Our target was bovine S100-A7, with this sequence: SSSQLEQAITDLINLFHKYSGSDDTIEKEDLLRLMKDNFPNFLGACEKRGRDYLSNIFEKQDKNKDRKIDFSEFLSLLADIATDYHNHSHGAQLCSGGNQ

The starting design was a 94-residue minibinder: SVNLSKYEKTLLIILKLTDKNGKESFYFVGLGTDKNGNLVIFDASGYTLTLSDEYESETIGDKTIMAVPATAIDKNGKEQKAELILILKKKADN

Computed backbone of the complex, before any changes:
């Protein structure tokens, strides 16, 4: 069978591809659906700030400004969220990193 | 235990849980390291995690991807299969 490592990589790839279009990218609404469907605690933890927060970090990762992100940019986006969540556990306000 | 001392930083950490029906859910977690550089999870979305000492990793370029088997215990004591997925930046070694 696939190793645990190969399965972990495949899980992230499959997560992205479930929401990507034929051009292998996702847009902001795709990201919102992905988070609602697969990260059950995230939007609740952000309360009303979740949509604006996701929009801001999406725009940060959309390097060529075509309003779409590819898999590499998606991974960077998840890393930004994970960093913000880590900072929240140390006293920072959750879902605020993209509001500047 | 999972020792992180040879890595420059954590690029990504996600907890994956699989429920009794096979449905997967993902959670961001809070992590730290103890005085010896061993991984400590201190915020796991209400779950208590027991991490395996045996895990798989592979380095691709300057990044290491790690899959650490775990058991997640909810507030009622019910155990679920879990996995911690990490992407780490490796320290330069030459």
């Amino acid at each position: 069978s696939s190793s645990q490592l190969e399965q972990a990589i495949t899980d992230l790839i499959n997560l992205f591809h479930k929401y990507s279009g034929s051009d292998d990218t996702i847009e902001k609404e795709d990201l919102l659906r992905l988070m609602k469907d697969n990260f059950p605690n995230f939007l609740g933890a952000c309360e009303k700030r979740g949509r604006d927060y996701l929009s801001n970090i999406f725009e940060k990762q959309d390097k060529n400004k075509d309003r779409k992100i590819d898999f590499s940019e998606f991974l960077s986006l998840l890393a930004d969220i994970a960093t913000d969540y880590h900072n929240h556990s140390h006293g920072a306000q959750l879902c605020s990193g993209g509001n500047q | 235990s999972v020792n992180l001392s040879k890595y420059e930083k954590t690029l990504l950490i996600i907890l994956k849980l699989t429920d009794k029906n096979g449905k997967e859910s993902f959670y961001f977690v809070g992590l730290g390291t103890d005085k010896n550089g061993n991984l400590v999870i201190f915020d796991a979305s209400g779950y208590t995690l027991t991490l395996s000492d045996e895990y798989e990793s592979e380095t691709i370029g300057d990044k290491t991807i790690m899959a650490v088997p775990a058991t997640a215990i909810d507030k009622n004591g019910k155990e679920q299969k879990a996995e911690l997925i990490l992407i780490l930046k490796k320290k330069a070694d030459n």

The binder laid its strands across a mostly helical site. Binder F28 sat among the target's M35, F39, F42, L78, I81, A82 and Y85, while the second strand ran beside target residues N38 to N41. The later strands met the target's first helix, and the third passed the target's H86. All the structures and outcomes here are predictions, and real binding may differ.

We begin with V29->I/L31->Y, which ranked better than the start. Binder position 29, in a loop, only grazed the target's Y85 before and after. On the third strand, Y31 kept leucine's backbone hydrogen bond to the target's H86 and also settled against that histidine. This is a plausible source of the gain, though the swaps came together. Both entered the template, the best design so far, from which each mutant was made.

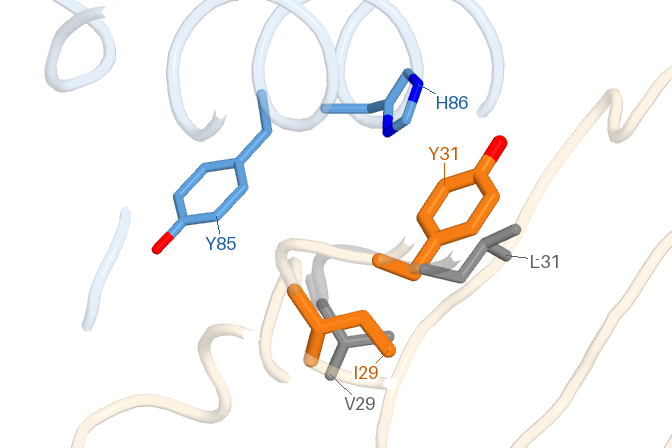
V29->I/L31->Y beside target Y85 and H86, with old side chains in gray, new ones in orange and target residues in blue. Dashes in these pictures mark polar contacts in a single prediction; the description keeps to bonds found in a majority of the models.

With Y31->T, the predicted effect was probably negative. Threonine held the backbone hydrogen bond to the target's H86 and added another hydrogen bond to it, but lost the packing. A small polar group may be a poor substitute for a broad ring here. Y31 stayed.

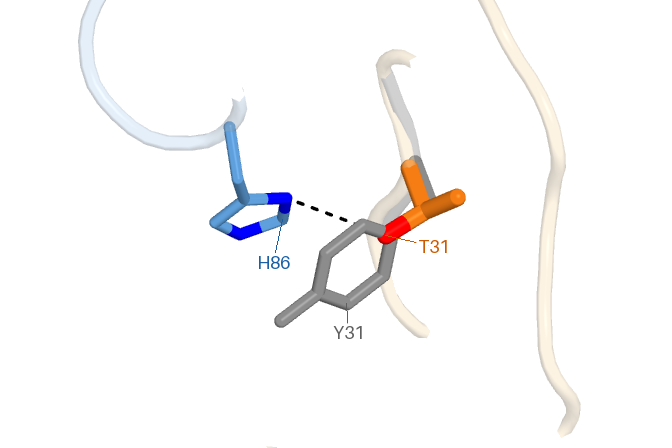
Y31->T next to target H86.

The mutant I85->D ranked far worse. On the binder's eighth strand, isoleucine had rested against the target's A8; with aspartate, the binder could not be placed reliably. The likely problem was a charge in a nonpolar contact, where it would shed water with little in return.

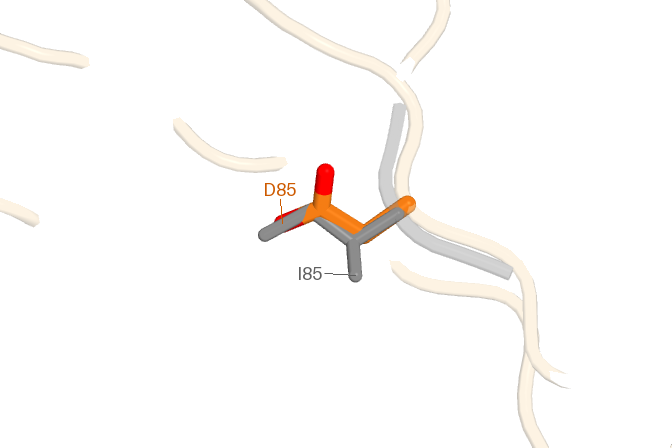
I85->D, with the old binder laid onto the new pose and no target residue near enough to draw.

On the binder's first strand, L12->V had a negative predicted effect. Valine still touched the target's L78 and A79, although binder F26 came off target L15, among other shifts. Perhaps the shorter side chain filled the space less well, so the template kept leucine.

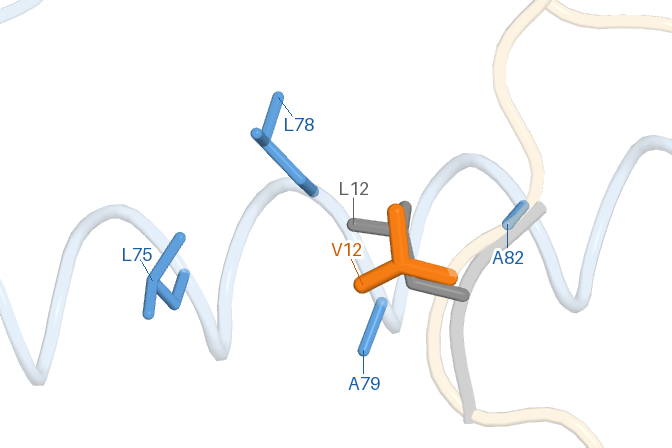
Binder L12->V among target L75, L78, A79 and A82.

Next came F26->M/S57->V, which ranked far worse. On the second strand, methionine preserved the backbone hydrogen bond with the target's N38 and the contacts with its L15 and F39, and even reached its L12. Binder position 57 only brushed target L5 either way. Nearby, however, binder Y27 lost target N41, and binder F28 lost target F42. A flexible chain may support this region less well than a ring, but the two swaps cannot be separated.

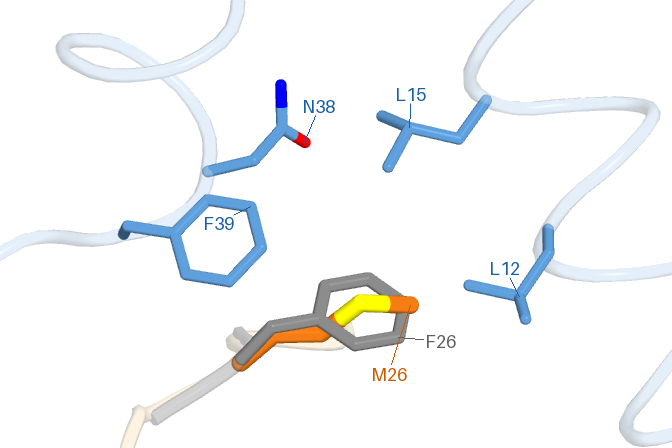
F26->M with target L12, L15, N38 and F39.

For G32->D, the predicted effect was positive. Neither glycine nor aspartate made a lasting target contact from this third-strand position, so direct contacts do not explain the result. Elsewhere, binder F42 came to rest on the target's S89, which could reflect an indirect adjustment. D32 joined the template.

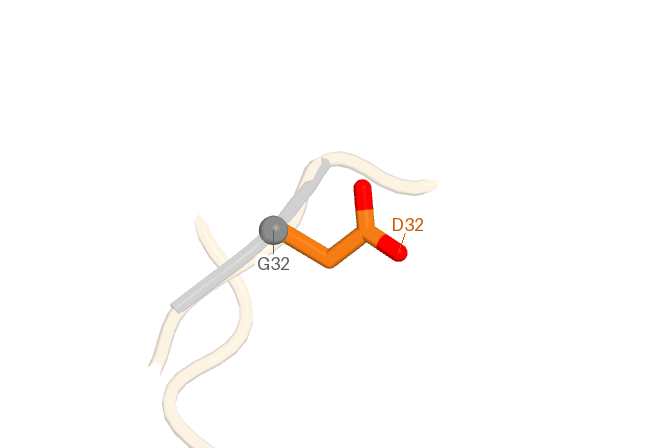
G32->D, with no target residue close enough to be drawn.

Against that template, Y31->M ranked worse. Tyrosine had leaned on the target's H86, whereas methionine offered it only a backbone hydrogen bond. Binder D43 also lost a hydrogen bond to target Y85. A long hydrophobic chain apparently could not stand in for a flat aromatic face.

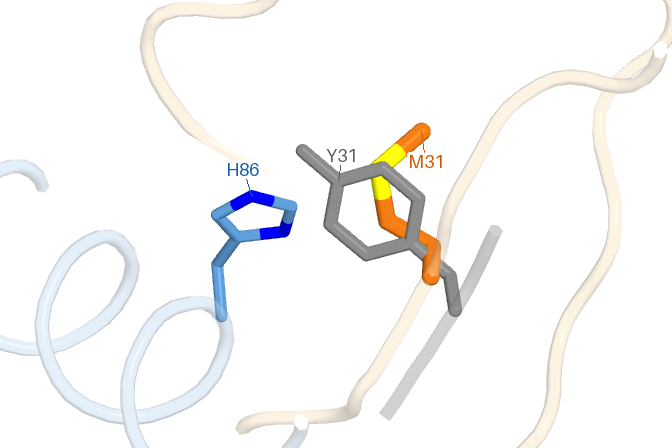
Y31->M beside target H86.

The pair F26->H/D43->Q had a strongly negative predicted effect. Histidine kept the backbone bond with the target's N38 and the contact with its F39, but no longer reached its L15. On the binder's fourth strand, D43 had both touched and hydrogen-bonded to target Y85, while glutamine found no steady partner. Binder S25 and Y27 also slipped off target P40. The smaller, more polar ring may have suited its hydrophobic surroundings poorly, though either swap could have been responsible.

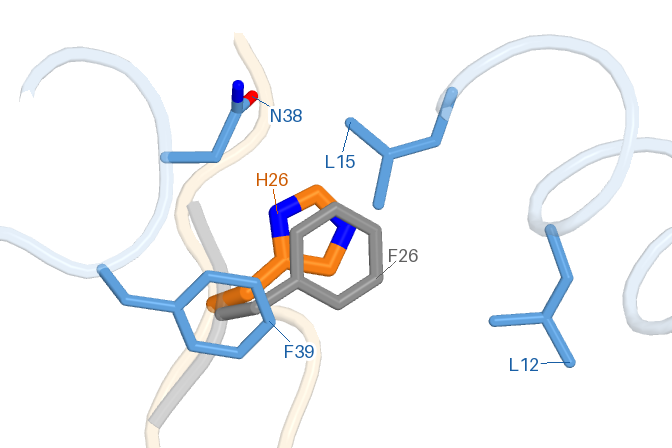
F26->H near target L12, L15, N38 and F39.

E24->V/I65->F left the ranking about where it was. Valine removed a negative charge from the second strand, close to the target's D11, and only grazed its N38. On the seventh strand, phenylalanine made just glancing contact with target L5 and I9, where isoleucine had fitted closely. Relief of repulsion may have offset poorer packing, or neither mattered much. The template was unchanged.

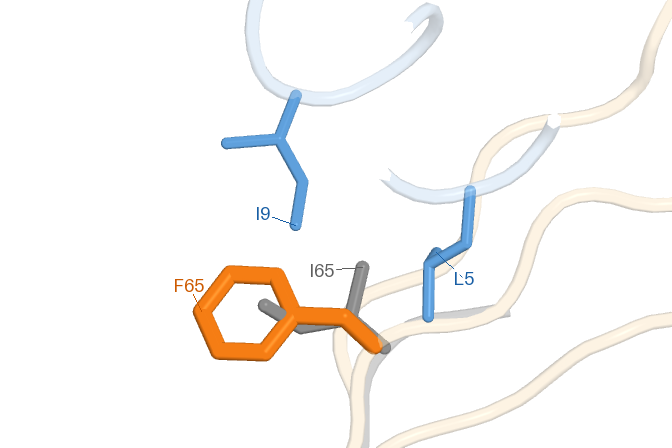
I65->F alongside target L5 and I9.

The predicted effect of Y27->F was neutral. From the second strand, either ring lay against the target's P40 and N41, which suggests that the hydroxyl contributed little. The template retained tyrosine.

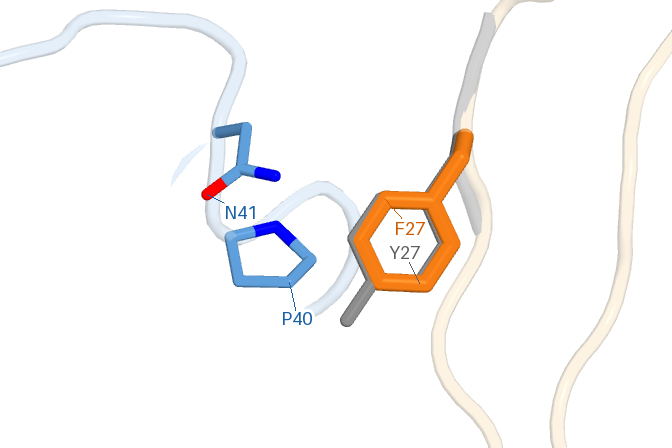
Y27->F with target P40 and N41.

D43->Y ranked about level with the template. Tyrosine gave up aspartate's hydrogen bond to the target's Y85 but stayed in contact with that residue. The bond therefore seemed dispensable, at least while packing remained. The swap was not carried forward.

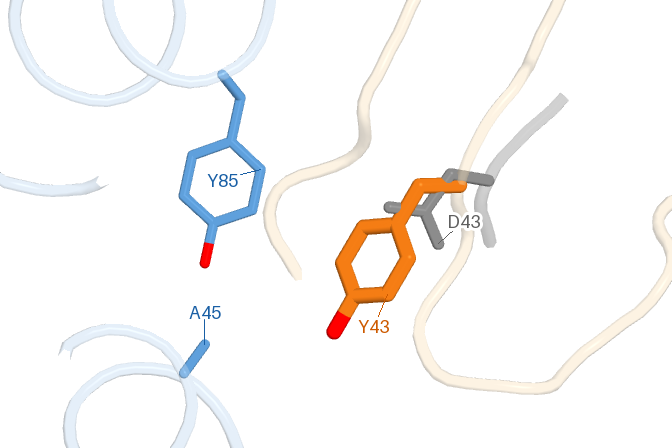
D43->Y near target A45 and Y85.

When F28->V/D43->Q was tried, the design ranked far worse. From its loop, binder F28 had nestled among the target's M35, F39, F42, I81, A82 and Y85, and binder D43 had also engaged that tyrosine. The mutant had no dependable predicted placement. Valine was plausibly too small for so large a hydrophobic pocket, but D43->Q appeared in both this poorly ranked pair and the earlier one, and was never tested alone.

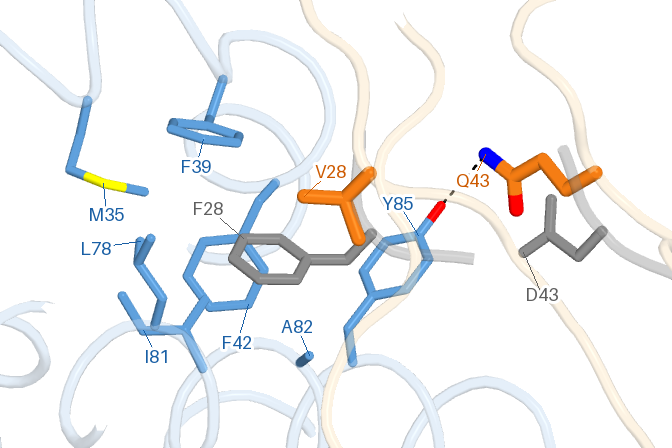
F28->V/D43->Q amid target M35, F39, F42, L78, I81, A82 and Y85.

Over on the sixth strand, E56->M made no appreciable difference to the ranking. Glutamate had touched the target's S2 and Q4 and hydrogen-bonded to the backbone of its Q4 and L5. Methionine traded all that for a contact with target S1. An acidic group suits the start of a helix, but such bonds may be worth little where water can compete.

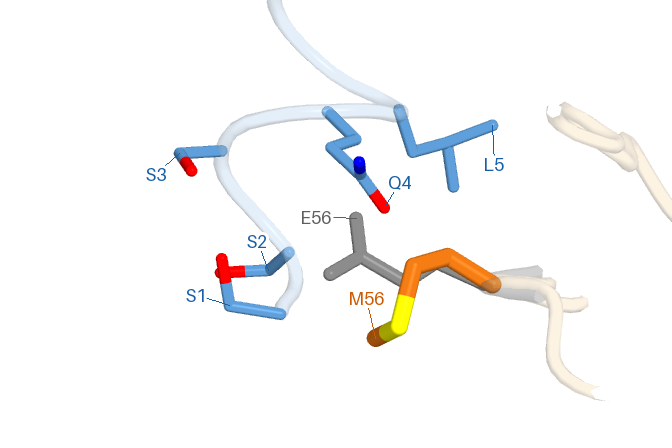
E56->M beside target S1 through L5.

At the same position, E56->F was neutral in its predicted effect. The ring lay against the target's S1 and Q4, without glutamate's hydrogen bonds. This edge of the interface seemed to accept quite different chemistries, and binder E56 remained.

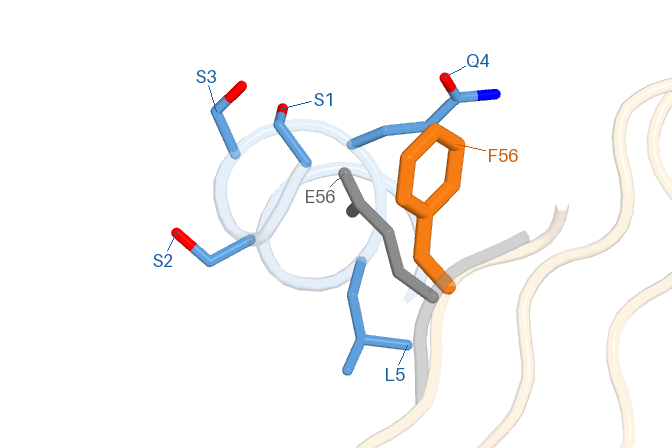
E56->F beside target S1 through L5.

Y31->T, now made in the template carrying D32, ranked worse. Threonine formed a backbone hydrogen bond to the target's H86 but did not reproduce tyrosine's packing. That agreed with the more tentative result for this swap earlier.

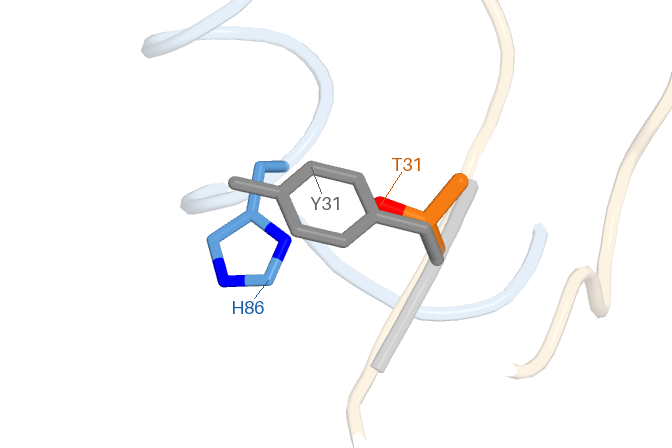
Y31->T shown with target H86.

The mutant Y31->F ranked about the same as the template. Phenylalanine preserved the packing against the target's H86 and made a backbone hydrogen bond to it. Taken with threonine and methionine, this pointed to the aromatic ring as the useful feature, with the hydroxyl optional. Tyrosine stayed in place.

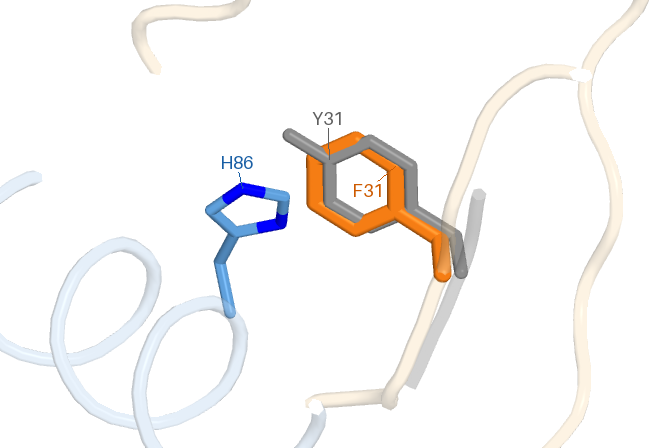
Y31->F next to target H86.

On the eighth strand, E83->T had essentially no predicted effect. Glutamate had hydrogen-bonded to the target's Q4 while sitting near the like charge of its D11; threonine made no consistent contact. Losing an attraction and a repulsion together may have balanced out, and the template kept E83.

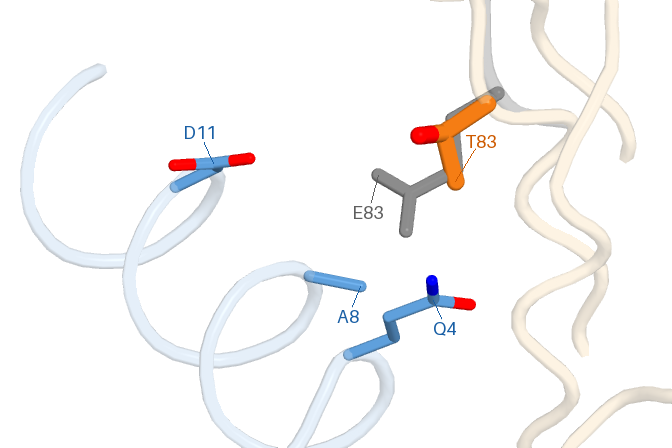
E83->T with target Q4, A8 and D11.

F26->Y ranked better. Tyrosine retained the backbone bond with the target's N38 and the packing against its L15 and F39, and extended to its L12. Methionine had also reached that leucine in a pair that ranked far worse, so the benefit may lie in gaining reach while keeping a rigid ring. Y26 was carried forward.

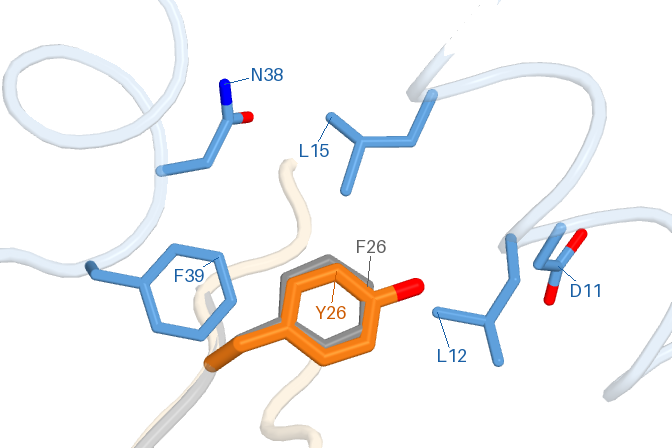
F26->Y among target D11, L12, L15, N38 and F39.

The best design overall thus carried F26->Y/V29->I/L31->Y/G32->D and ranked far better than the start, with a confidently predicted interface. Its sequence was: SVNLSKYEKTLLIILKLTDKNGKESYYFIGYDTDKNGNLVIFDASGYTLTLSDEYESETIGDKTIMAVPATAIDKNGKEQKAELILILKKKADN

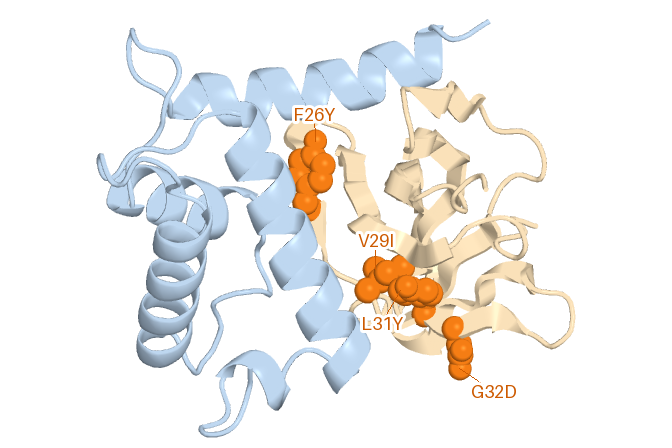
The whole final complex, with the target in pale blue, the binder in pale orange and side chains that differ from the start as orange spheres.

So what did this target want from a binder? The predictions favored aromatic side chains: tyrosine at binder position 26, against the target's L12, L15 and F39, and tyrosine or phenylalanine at 31, against its H86. Binder F28 filled the main hydrophobic pocket, though it was changed only as part of a pair. Around these, the predictions preferred leucine to valine at binder position 12, isoleucine to aspartate at 85, and aspartate to glycine at 32, the last for no clear reason.

Binder position 27 accepted either ring tried, and the hydrogen bonds from 43, 56 and 83 could each be given up at little predicted cost. The changes to avoid were a negative charge facing the target's A8, loss of the ring at binder position 31 and, on the less certain evidence of paired swaps, methionine or histidine at 26, valine at 28 or 57, and glutamine at 43.